User: The target is an SMI1/KNR4 family protein from bacteria.

Target sequence: MDILTRYLEAYESVIRGPVDAEVADAILTRHGVSNGSYRSWLLASGGGPIGPDWYDGVEELQQSQEKFKEEKWNVAGFVIGWDGAGNPIVLSNGGKILIEDHNFGGIHELAESFDELLAANIR

Starting minibinder: MERKFELILEGREIDGLVIIWRVTARSLKTGKEIEVTLRFYARNEEQAKFIIDQIKDEDDLLEFMESSITYRNLRNKILEEFEKQ

Expert: All structures and binding effects here are computed rather than measured, and may be mistaken.

User: Binder F40 touches target G84, R43 meets target W54 and W82 and pairs with D56, I69 touches target L110, and T70 grazes target D83. Does F40Y/R43M/I69A/T70S damage the interface?

Expert: Yes, predicted binding suffers, and no reliable pose emerges. Losing the salt bridge or shrinking I69 could contribute, but neither is tested alone.

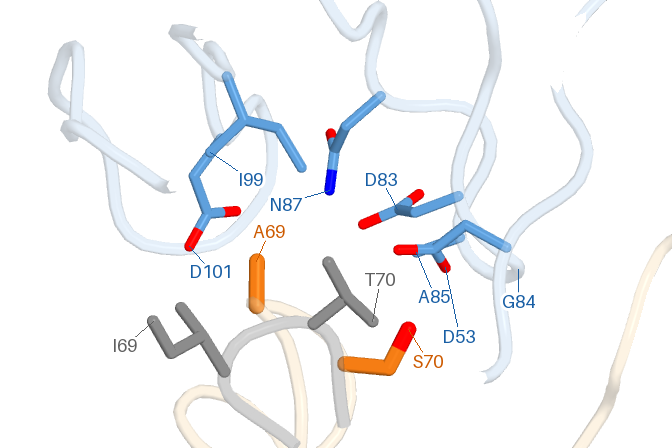
T70S and I69A near target D83, I99 and D101, with old side chains gray, new ones orange and target residues blue. The close-ups each come from a single predicted structure, whose polar contacts are dashed; the discussion ignores those that don't recur across predictions.

User: Does V18T/Y41K/R43Q/T70S improve affinity? Binder V18 has no lasting contact, while Y41 rests on target G84, their backbones hydrogen-bonded.

Expert: No, predicted affinity is steady, so the starting design stays. Binder K41 keeps the backbone bond, while Q43, S70 and S68 hydrogen-bond to target W82, D83 and D53 respectively, perhaps offsetting the lost salt bridge.

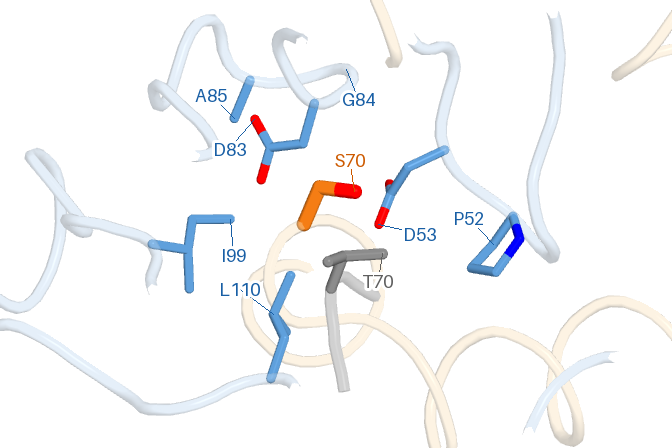
T70S near target D53 and D83.

User: Binder R39 grazes target G84, and Q47 lies against target W54. Is complex formation favoured or disfavoured by V18T/R39P/Q47N?

Expert: Disfavoured in the prediction, with the pose uncertain. Proline may disturb the binder's third strand, or asparagine may be too short at 47.

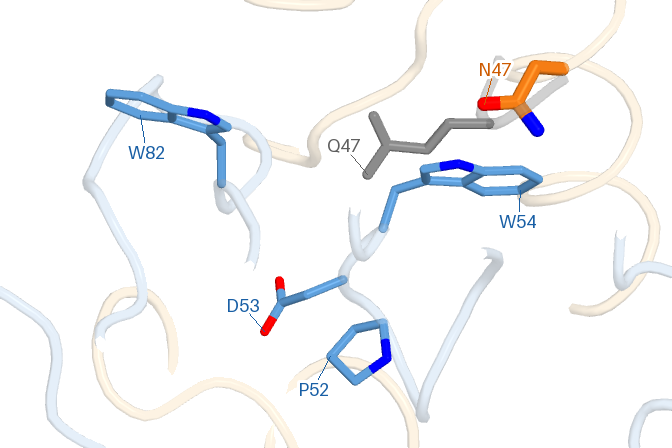
Q47N near target W54 and W82.

User: I'm tempted to drop Y41K/R43Q, which changes just the loop facing target G84, W54, W82 and D56. Would I miss a better binder?

Expert: Yes, keep it; it is predicted to bind better and becomes the running best. Binder K41 retains the backbone bond, Q43 touches target W82 and hydrogen-bonds to target K67, and Q47 bonds to the W82 backbone. These polar contacts may explain the gain, which V18T/T70S apparently cancels in the earlier trial.

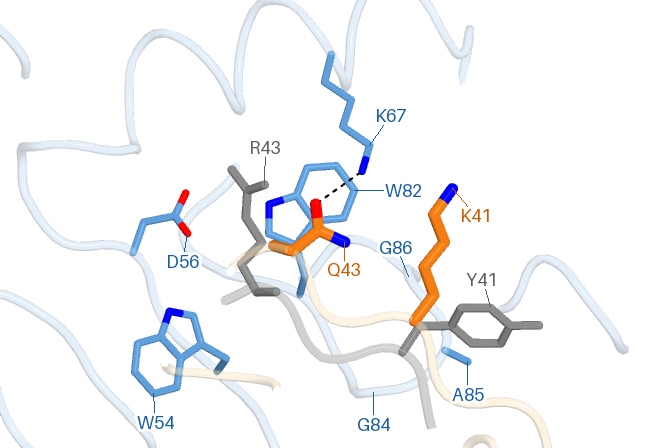
Y41K and R43Q near target K67, W82 and G84.

User: Binder E46, in the first helix, pairs with target R16 and touches W54, close to the like-charged E60. Binder Y71 touches target A85. Does E46I/Y71W compromise binding relative to the running best?

Expert: Yes, it compromises predicted binding. The pose shifts, putting I46 against target V14 and W54 and W71 against target P52, and breaking the backbone bond to G84. The missing charge or the larger ring could be responsible.

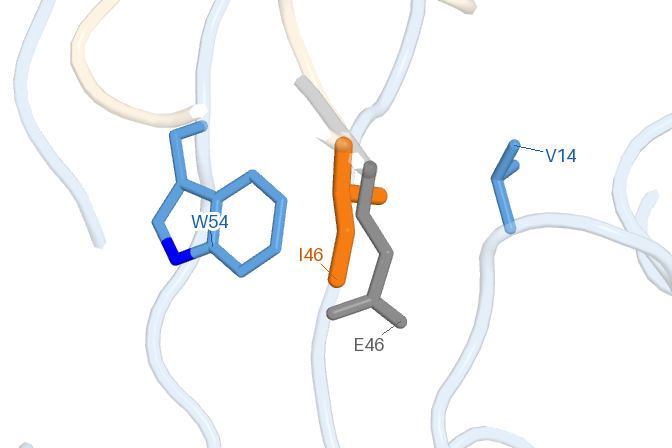
E46I near target V14 and W54.

User: Binder F50 nestles against target P49, P52 and W54. Does E46D/F50I/Y71F damage the interface?

Expert: Yes, binding is expected to suffer. There is no dependable pose to explain why, though isoleucine may cover those target rings less well than phenylalanine.

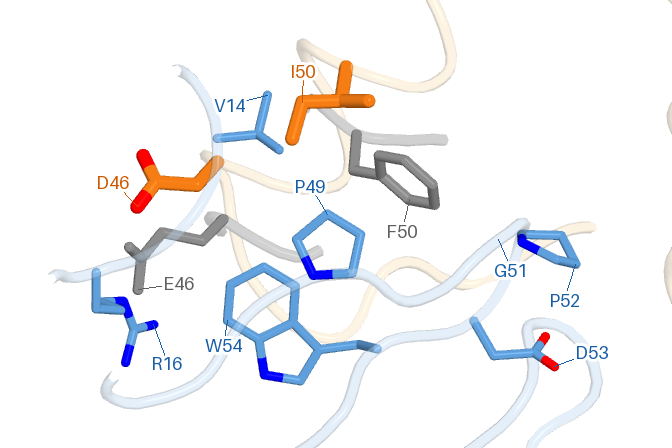
F50I and E46D near target R16, P49, P52 and W54.

User: Does E10L/K41Y/S67K/T70S improve affinity? Binder E10 lacks stable contacts, K41 bonds to target G84, S67 grazes target P52, and T70 bonds to target D83 and touches D101.

Expert: No, predicted affinity drops. Binder Y41 keeps the backbone bond and K67 still only grazes P52, but S70 touches D83 without bonding. Binder Q43 and Q47 also lose hydrogen bonds, which may add to the cost.

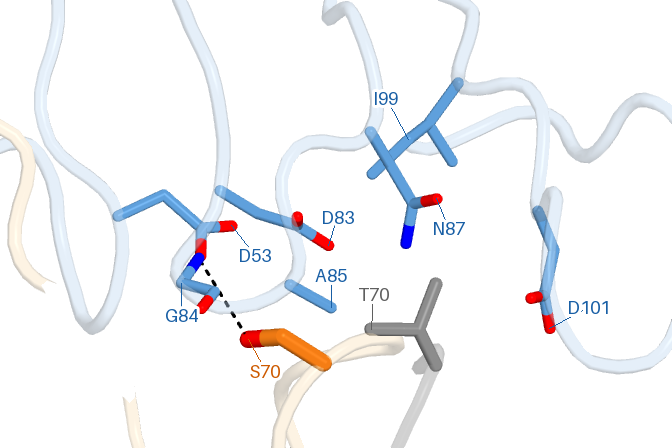
T70S near target D83, N87 and D101.

User: E46Q/F50L/Y71N alters the side chains facing target R16, the P49/P52/W54 patch and A85. Is complex formation favoured or disfavoured?

Expert: Strongly disfavoured, by prediction, and without a trustworthy pose. Removing a charge and two aromatic rings plausibly weakens several contacts at once.

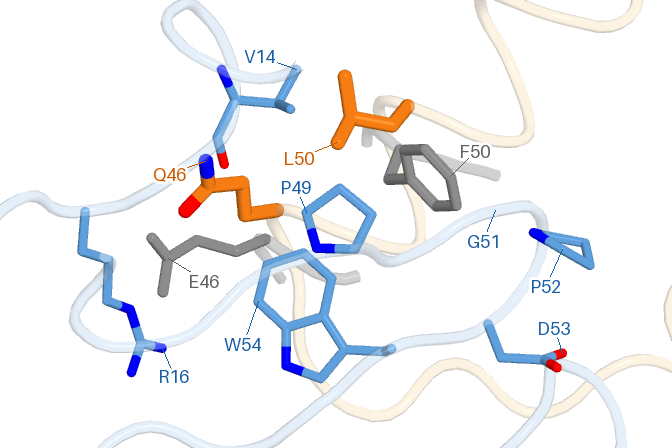
F50L and E46Q near target R16, P52 and W54.

User: In the binder's third helix, I69 touches target I99, H108 and L110, and L74 touches target F104. Would skipping I69Q/L74Y mean missing a better binder?

Expert: No, drop it; predicted binding declines. The pose is unresolved, so contacts cannot say which substitution matters.

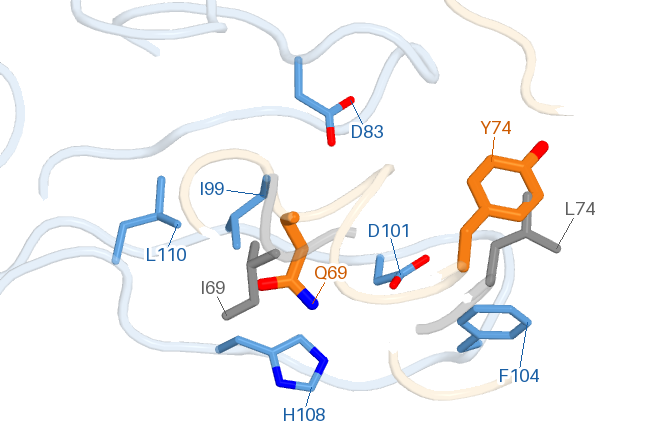
I69Q and L74Y near target I99, F104, H108 and L110.

User: Does S67R/L74Y, at the positions beside target P52 and F104, compromise binding relative to the running best?

Expert: Yes, modelled binding is weaker. Binder R67 hydrogen-bonds to target N121, but Y74 finds no stable contact, and Q43 and Q47 lose their hydrogen bonds. The losses probably outweigh the gain.

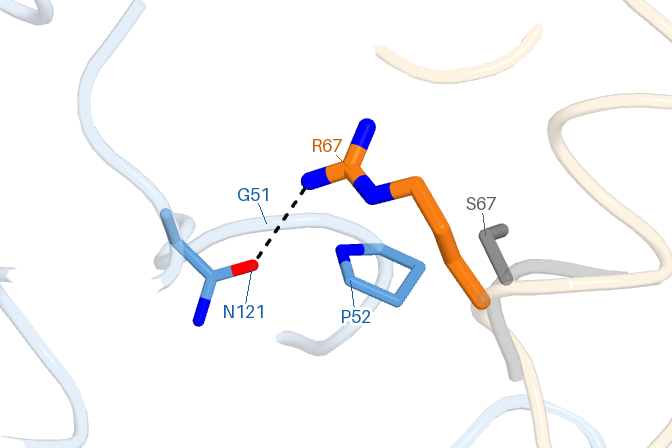
S67R near target G51, P52 and N121.

User: Binder F40, in the third strand, rests on target G84, and F50, in the first helix, meets target P49, P52 and W54. Does F40A/F50I damage the interface?

Expert: Yes, predicted binding suffers badly, and the binder's placement is uncertain. Both aromatic rings give way to smaller side chains, which may leave gaps at the interface, though their separate effects are unknown.

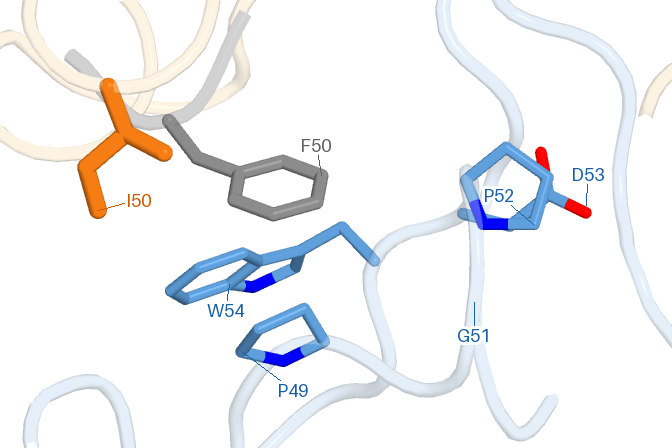
F50I near target P49, P52 and W54.

User: Binder loop residue A42 has no regular contact with the target. Does A42P/S67R/L74Y improve affinity?

Expert: Yes, predicted affinity improves greatly, making this the running best. Binder P42 grazes target G84, R67 rests on target P52, and Y74 lies against target F104 while hydrogen-bonding to N103. Binder Y71 gains bonds to the target backbone at G84 and A85. Only A42P separates this from the S67R/L74Y trial, so proline makes the difference in this combination, perhaps by stiffening the loop in a useful shape.

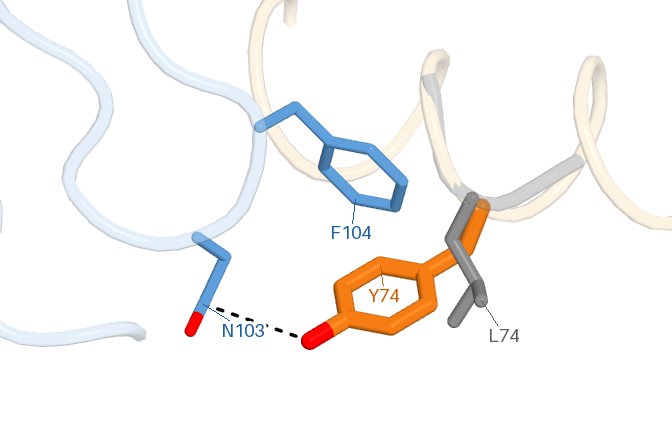
L74Y near target N103 and F104.

User: Is complex formation favoured or disfavoured by N44G/I69Q/T70S/N76D? Binder N44 grazes target W54 and E60, I69 meets target I99, H108 and L110, T70 bonds to target D83 and touches I99 and D101, and N76 has no lasting contact.

Expert: Favoured in the prediction, and all four substitutions carry forward. Binder Q69 keeps the same neighbours, S70 bonds to both target D83 and N87, and G44 and D76 make no stable contact. The added bond may help, but I69Q and T70S also appear in designs predicted to be weaker, so context seems to matter.

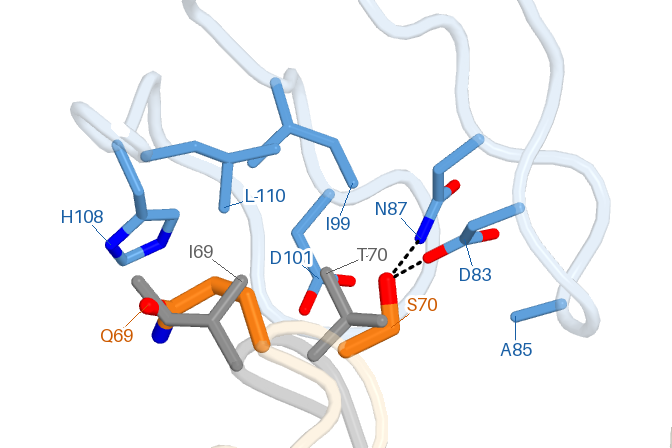
T70S and I69Q near target D83, N87, I99 and L110.

User: Binder W21 lacks stable contacts, R39 grazes target G84 and A85, and Y71 bonds to their backbone. Would dropping W21Y/R39P/Y71F cost me a better binder?

Expert: No, drop it; predicted binding declines sharply. Binder F71 still touches both residues but has no hydroxyl to bond with, a plausible cause. Contacts at 21 and 39 are unchanged, though either substitution could strain the fold.

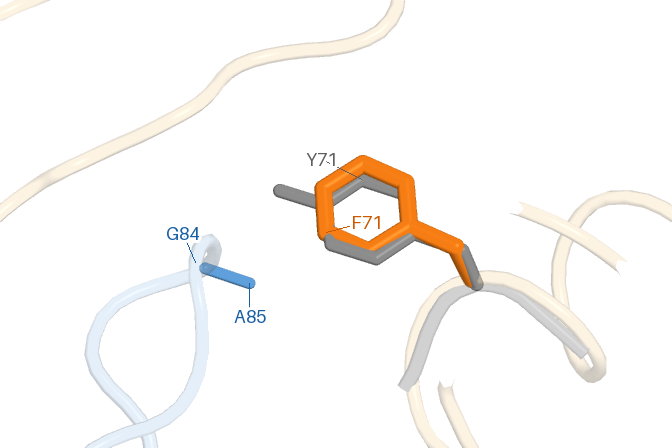
Y71F near target G84 and A85.

User: Binder F40 touches target G84, Q47 touches target W54 and bonds to the W82 and D83 backbone, and Q69 meets target I99, H108 and L110. Does F40V/Q47S/Q69N compromise binding relative to the running best?

Expert: Yes, it severely compromises predicted binding, leaving no reliable pose. All three side chains shrink and may no longer reach their partners.

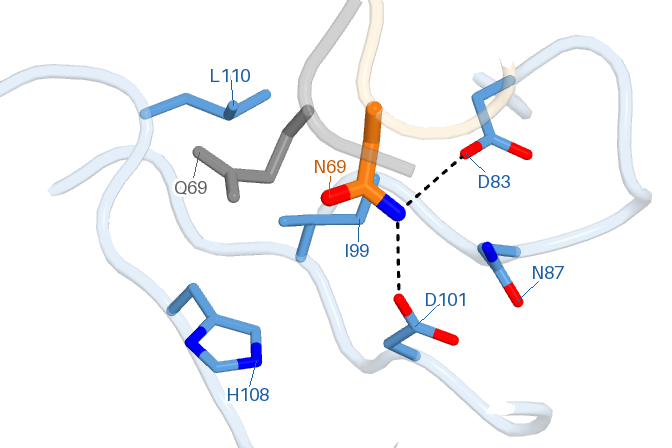
Q69N near target I99, H108 and L110.

User: Binder A48 has no regular contact, S70 bonds to target D83 and N87, and Y74 engages target N103 and F104. Does A48K/S70T/Y74F damage the interface?

Expert: Yes, predicted binding is far weaker. Binder T70 keeps only D83, F74 keeps only F104, and K48 adds no stable contact. Binder Y71 loses its bonds to the target backbone, and R67 sits near the like-charged target R123. The thinner hydrogen-bond network probably contributes.

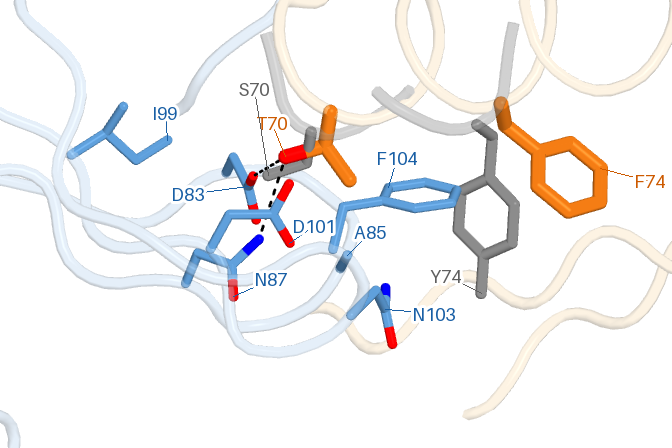
S70T and Y74F near target D83, N87, N103 and F104.

User: Which design is best overall?

Expert: It carries Y41K/A42P/R43Q/N44G/S67R/I69Q/T70S/L74Y/N76D and is predicted to bind far better than the start.

Its sequence: MERKFELILEGREIDGLVIIWRVTARSLKTGKEIEVTLRFKPQGEEQAKFIIDQIKDEDDLLEFMERSQSYRNYRDKILEEFEKQ

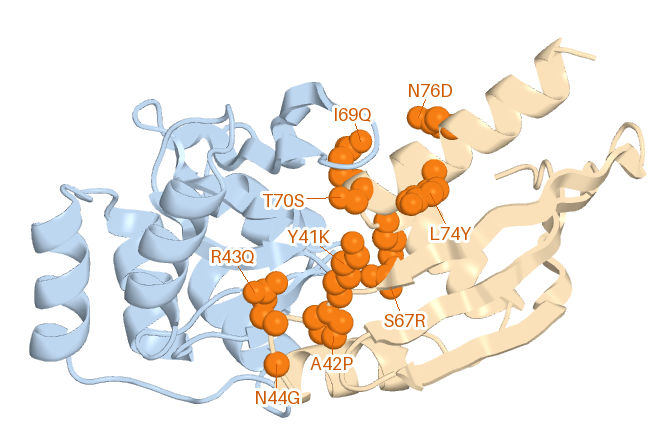
The final complex, with the target pale blue, the binder pale orange and side chains that differ from the start as orange spheres.

User: What does this target want from a binder?

Expert: The predictions favour a binder loop whose backbone bonds to target G84 at position 41, flanked by F40, P42 and Q43. In the first helix, they favour an acidic E46 for target R16, a long polar Q47 for the target backbone at W82 and D83, and an aromatic F50 for target P49, P52 and W54.

In the third helix, they favour isoleucine or glutamine at 69 against target I99, H108 and L110, and N73 bonding to target D101. Hydroxyl groups feature strongly there: S70 for target D83 and N87, Y71 for the target backbone at G84 and A85, and Y74 for target N103 beside F104. The R67/Y74 pair helps only with P42 present.

The predictions argue against shrinking binder F40, Q47 or F50, replacing E46, putting proline at 39, or removing the hydroxyls at 71 and 74, although each warning rests on substitutions made in combination.